# Editing a nanobody against a Streptomyces NUDIX protein

The target was a NUDIX domain-containing protein from Streptomyces. Its binding site combined strands with proline-rich loops, offering arginines, small nonpolar side chains and exposed backbone.

Target sequence: MSGTDACPVDVTVLLQREDGRVLLVPRPGPLAPPTGVLRHGEPVTARALSEVRRQTGVGVDPGDLEFCHLVHRRTAGGRGRLAVVFTAQRWTGRPRPATVWADPARPPAARTPRTAALLAEFTAGALLSLQGWTVADGGEA

Starting nanobody (VHH): QVQLQESGGGLVQAGGSLRLSCAASGSDISINIVTWYRQAPGKQREWVATMLPDGTPQYASSVEGRFTLSRDNAKNTVYLQMNSLKPEDTAVYYCNLYDEGVNYWGQGTQVTVSS

Co-folded model of the target and the binder:
Amino acid sequence: MSGTDACPVDVTVLLQREDGRVLLVPRPGPLAPPTGVLRHGEPVTARALSEVRRQTGVGVDPGDLEFCHLVHRRTAGGRGRLAVVFTAQRWTGRPRPATVWADPARPPAARTPRTAALLAEFTAGALLSLQGWTVADGGEA
Amino acid sequence: QVQLQESGGGLVQAGGSLRLSCAASGSDISINIVTWYRQAPGKQREWVATMLPDGTPQYASSVEGRFTLSRDNAKNTVYLQMNSLKPEDTAVYYCNLYDEGVNYWGQGTQVTVSS
């Protein structure tokens, strides 16, 4: 067993329609963008494409996946996680019926707290966000 | 003008049941998201359950198996059937409707579960 306590990495994709709305999925509930955990031995973009297909039913061509945002979130117990956020504006197929197109500036109340923060940071055009870090931890004041 | 009216709250003994109603006007529940939240005194508002536009329900883990969403599109009303109620379910229950980028809220209905 490795003695290192590696930082877990989440991968999230914002599928964005021409009107600016983003696709939210019902799992885990309440609504959130498609998200998964990066596995060892795979590129971060492969995880992104796999989670989109699995959770929404649509396929994104690798060339249409764009980097958007990096989030460093402090979790319970003072540990951290990274989230790599991508966008895509083109895909094939239709999203599953239970998915919802939402205005990222005015998202539905039925969303995870993590989703609310992510969409606010996306709307603000953030490239890096520190969530839950204090000034003493080197976080944003 | 969108308006939401919650009803069906009351006092009930633990183990009992209540059915809450959220009647909407000015917006069609069958094509919009309807969500129940609750807020106990001194606590933050907590997500309870969501009716997605296609009729698929979602539930918070604390209520799954005990609460059931349904709707009557002809009456433009969403229902929350609450069974096996516990004292920790005591709260004001609020209905939310999300329509075209706007969240609408009702005034809430009190649910009190005595031990």

All structures and changes in binding came from computation, not measurement. Numbering runs sequentially along each chain and follows no antibody scheme.

At the start, the nanobody's CDR3 lay along target residues 103–109, where its Y98, G101 and N103 hydrogen-bonded, while its E100 formed a salt bridge with target R21. CDR1, CDR2 and several framework residues covered neighboring, mostly nonpolar surface.

## G101S/V102E

With G101S/V102E in CDR3, predicted affinity rose sharply. V102 had only grazed target R106, whereas glutamate lay against it and formed a salt bridge. S101 kept glycine's backbone hydrogen bond to that arginine. Elsewhere, E100 gained a salt bridge to target R17, P53 met target V100 and Y98 met target A102, while I33 left target P108 and T50 left target A110.

Charge pairing probably helped, though neither edit was tested alone. This mutant became the parent sequence, the basis for further edits.

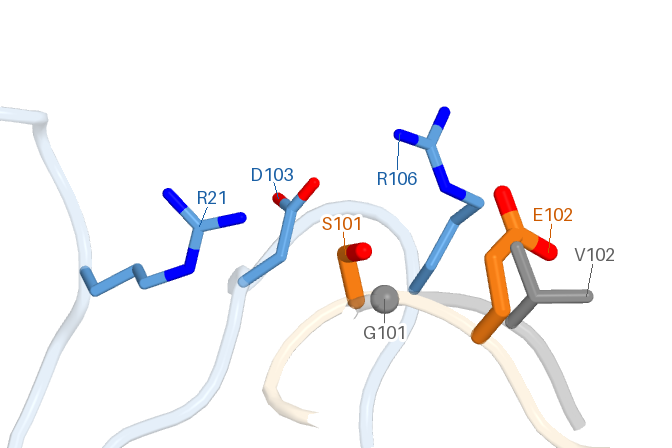
G101S/V102E, with old side chains gray, new ones orange, and target R21, D103 and R106 blue. Dashes in these pictures mark polar contacts in a single prediction; some don't hold up in repeat predictions, and the text doesn't count them.

## L52E/Y98M/E100Y

L52E/Y98M/E100Y scored far below the parent sequence and was discarded. It had no reliable binding pose, so only the old contacts offered clues. Y98 had rested on target A102 and R106–P108 while hydrogen-bonding to target backbone, and methionine lacks its ring and hydroxyl. E100Y removed the charge paired with target R17 and R21, and L52E put a charge where leucine had met target P26.

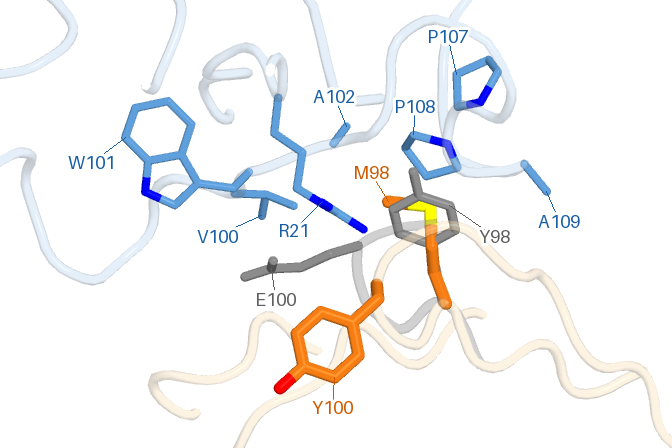
Y98M/E100Y overlaid on the parent pose, near target R21, W101, P107 and P108.

## Y98S/E100S

The model rated Y98S/E100S far less likely to bind and could not place it with confidence. Serine was probably too short to reach the target backbone as Y98 had, and it could not replace the salt bridges of E100.

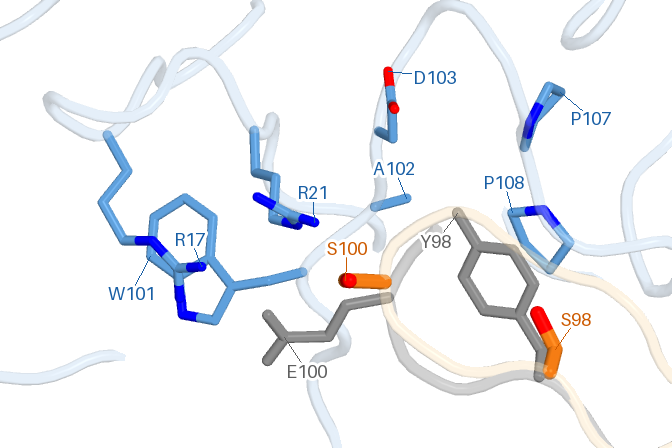
Y98S/E100S on the parent pose, beside target R17, R21, D103 and P108.

## Q58R/E100D/N103D

Q58R/E100D/N103D was predicted to be strongly deleterious, and no dependable pose emerged. E100D kept the charge but shortened its reach. N103 had hydrogen-bonded to the backbone of target P107 and A109, and aspartate, unlike asparagine, cannot donate to a carbonyl. Q58R also replaced a hydrogen-bond partner of target R27. Any of these could have mattered.

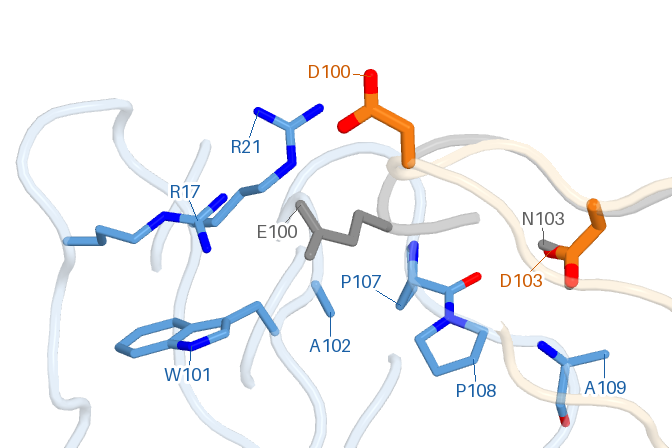
E100D/N103D on the parent pose, with target R17, R21, P107 and A109.

## D54Y/E100Q/E102R

Predicted affinity fell with D54Y/E100Q/E102R. Neutral Q100 made no lasting contact, and R102 merely brushed target R106, as expected of two positive charges. In CDR2, Y54 still touched target P97 but lost target A98, while Y98 in CDR3 lost its hold on target A102 and D103. The missing salt bridges were a plausible cause.

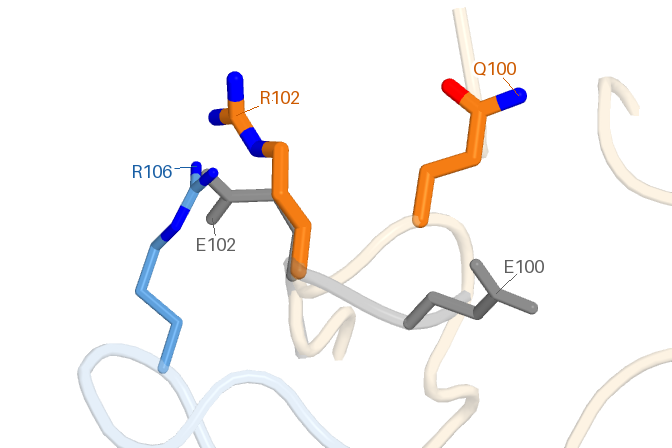
E100Q/E102R near target R106, with the parent overlaid on the mutant's pose.

## L52W/E102Y

L52W/E102Y was predicted to bind much more weakly, and its placement was uncertain. Tyrosine gave up the salt bridge to target R106, and tryptophan may have been too bulky for leucine's place beside target P26.

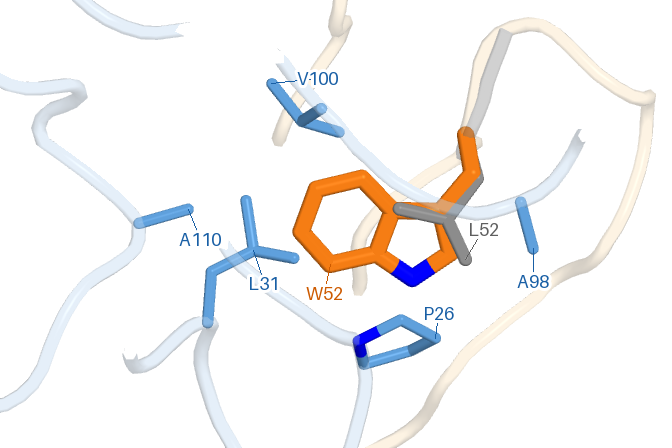
L52W on the parent pose, among target P26, L31, A98 and V100.

## L52Y/Q58N/E100D

L52Y/Q58N/E100D also scored far below the parent sequence, without a trustworthy pose. It added a ring near target P26 and shortened two polar side chains by one carbon each. Such conservative shortening may have put the backbone of target R27, or target R17 and R21, out of reach.

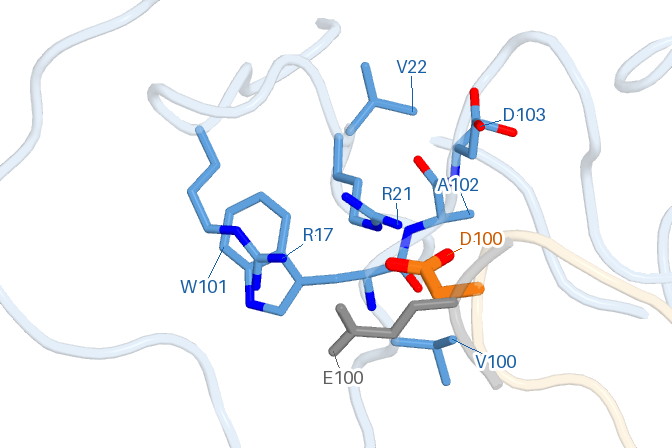
E100D on the parent pose, near target R17, R21 and W101.

## I33E/P53L/N96S

I33E/P53L/N96S brought a steep drop in predicted affinity and no convincing complex. I33 in CDR1 and P53 in CDR2 had both leaned on target V100. Glutamate probably suited that nonpolar patch poorly, and losing proline may have loosened CDR2. N96 had scarcely reached target A109, so contacts said little about its role.

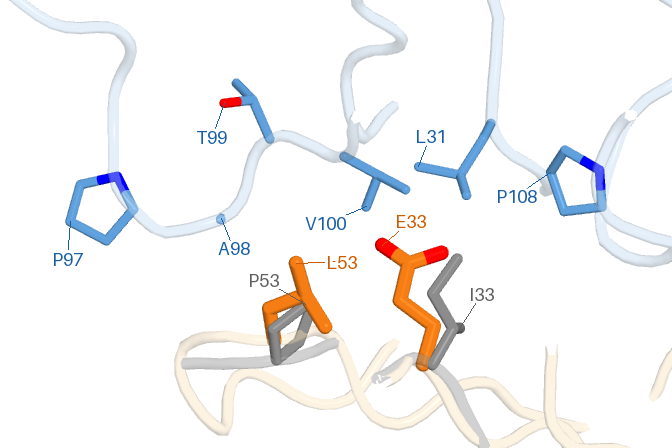
I33E/P53L on the parent pose, around target L31, A98 and V100.

## I33L/D54S/T56S

I33L/D54S/T56S was predicted to bind more tightly and became the new parent sequence. Where isoleucine had touched target V100, L33 nestled against target L31 and P108. S54 stayed on target P97 and A98 without aspartate's hydrogen bond, and binder position 56 made no consistent contact before or after. Leucine's different branching may have fitted better between the two target loops, but its contribution was not isolated.

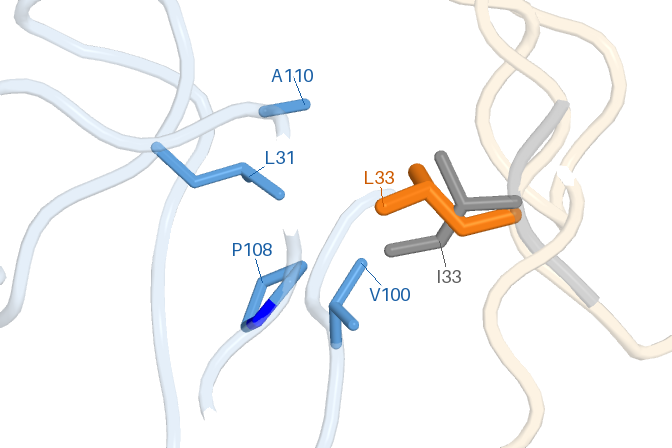
I33L among target L31, V100, P108 and A110.

## N96S/Y98L/E102P

By the model, N96S/Y98L/E102P was far less likely to bind than the new parent sequence, and its pose was unresolved. Leucine could not supply the side-chain hydrogen bonding of Y98. Proline removed the charge facing target R106 and may also have distorted CDR3.

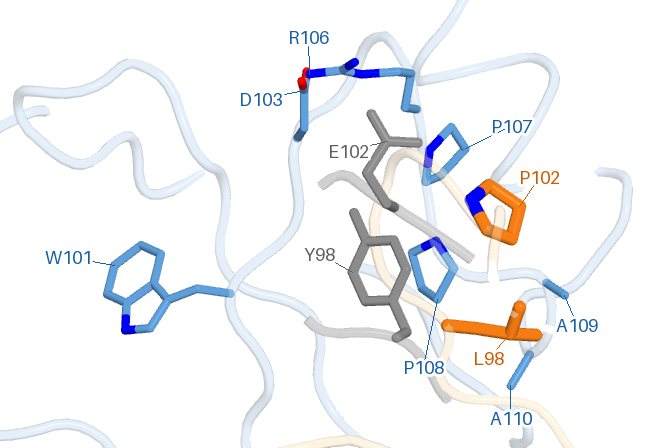
Y98L/E102P on the parent pose, along target D103, R106, P107 and P108.

## L33F/N96V/E102W

Predicted affinity fell sharply for L33F/N96V/E102W, which could not be reliably positioned. Phenylalanine may have crowded target L31 and P108, while tryptophan sacrificed the salt bridge to target R106.

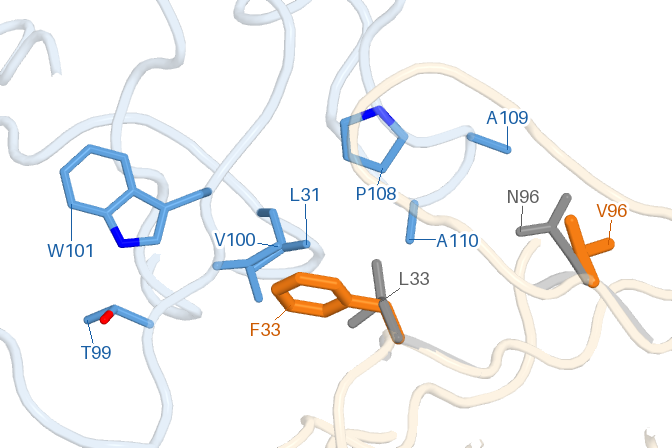
L33F/N96V on the parent pose, near target L31, P108 and A109.

## S54N/S101W

S54N/S101W was predicted to bind far more weakly. N54 preserved the contacts with target P97 and A98, which pointed toward the other edit. W101 pressed against target R21 and D103 but lost the backbone hydrogen bond to target R106. Y98 also stopped packing against that arginine, and E100 lost its backbone hydrogen bond to target R21. The large ring probably gained contact at its neighbors' expense.

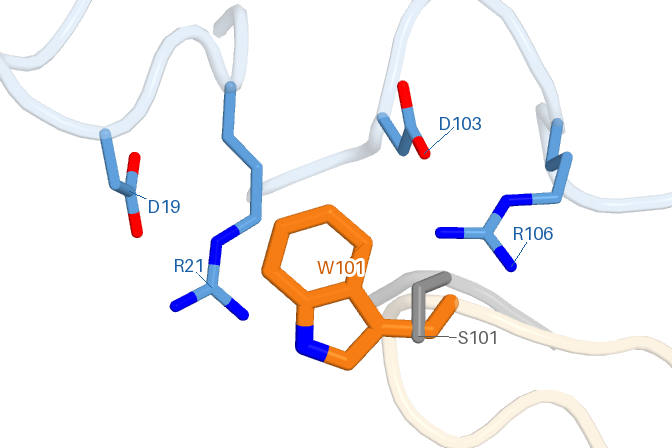
S101W with target D19, R21, D103 and R106.

## L52K/E100N/S101L

L52K/E100N/S101L was predicted to be highly deleterious and yielded no clear pose. Asparagine could not form salt bridges with target R17 and R21, lysine brought charge beside target P26, and leucine added bulk near target R106. Each was a plausible liability.

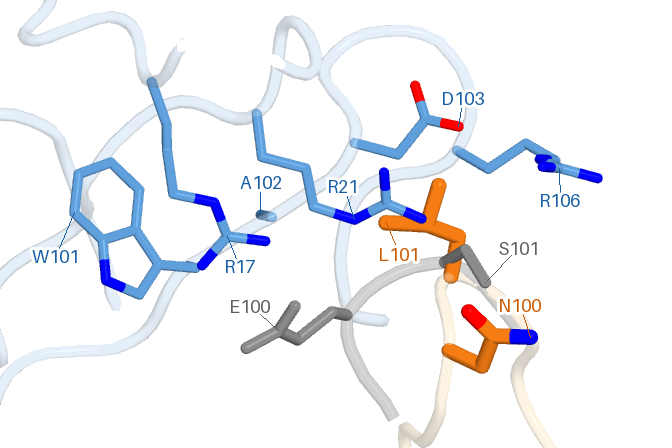
E100N/S101L on the parent pose, beside target R17, R21, D103 and R106.

## T35I/Q58G/S101T

T35I/Q58G/S101T scored far below the parent sequence. I35 still rested on target A110, but G58 had no side chain to meet target P26. T101 only skimmed target R21, D103 and R106, and serine's backbone hydrogen bond was gone. Even an added methyl group may have been too much here, although Q58G could also explain the loss.

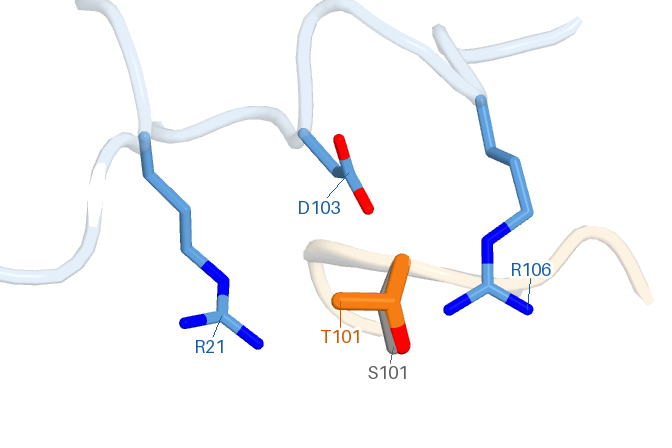
S101T near target R21, D103 and R106.

## S54M/Q58M

S54M/Q58M was predicted to bind more weakly. M58 reached target L31 as well as P26, and S101 gained a hydrogen bond to target D103. However, M54 lost target A98, L52 left target P26, P53 left target V100, and E100 lost its salt bridge to target R17. The methionines may have shifted CDR2 enough to outweigh the gains.

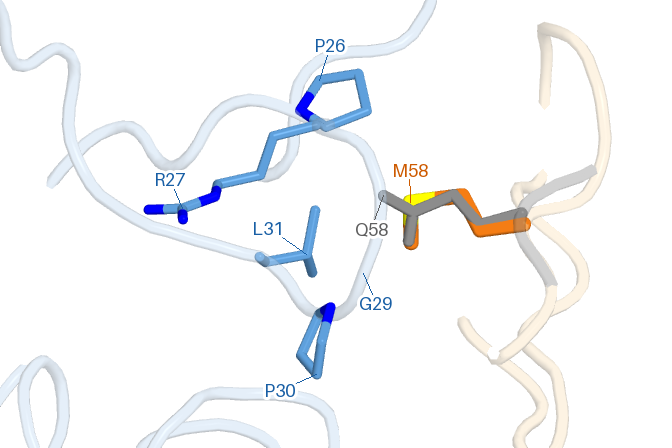
Q58M beside target P26, P30 and L31.

## The resulting design and what the target wanted

The best design carried I33L/D54S/T56S/G101S/V102E. It was predicted to bind far more tightly than the start, with moderate confidence in its modelled interface.

Final sequence: QVQLQESGGGLVQAGGSLRLSCAASGSDISINLVTWYRQAPGKQREWVATMLPSGSPQYASSVEGRFTLSRDNAKNTVYLQMNSLKPEDTAVYYCNLYDESENYWGQGTQVTVSS

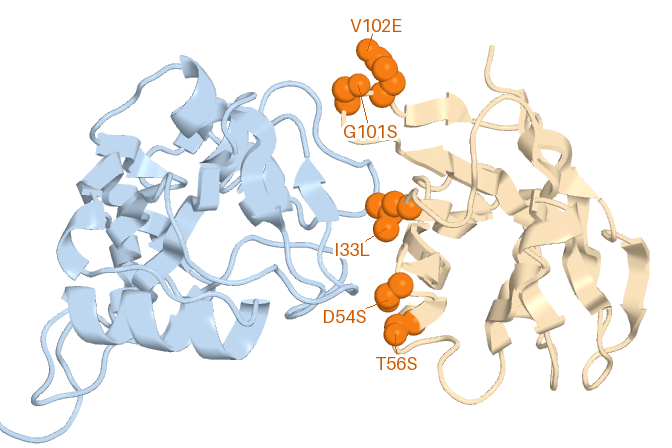
The final complex, with the target pale blue, the nanobody pale orange and altered side chains as orange spheres.

Because edits always came in groups, preferences at single positions remained inferences. The predictions favored a CDR3 with glutamate at 100 for target R17 and R21, glutamate at 102 for target R106, and tyrosine at 98 and asparagine at 103 for the target's exposed backbone. Binder position 101 did best with a small residue such as serine. Against the nonpolar surface, they favored the nanobody's L33, L52 and P53, a compact residue at 54 and glutamine at 58.

They disfavored neutralizing or shortening the binder's E100, losing its charge at 102, replacing Y98, enlarging 101, and placing charges or aromatic rings at 33 or 52.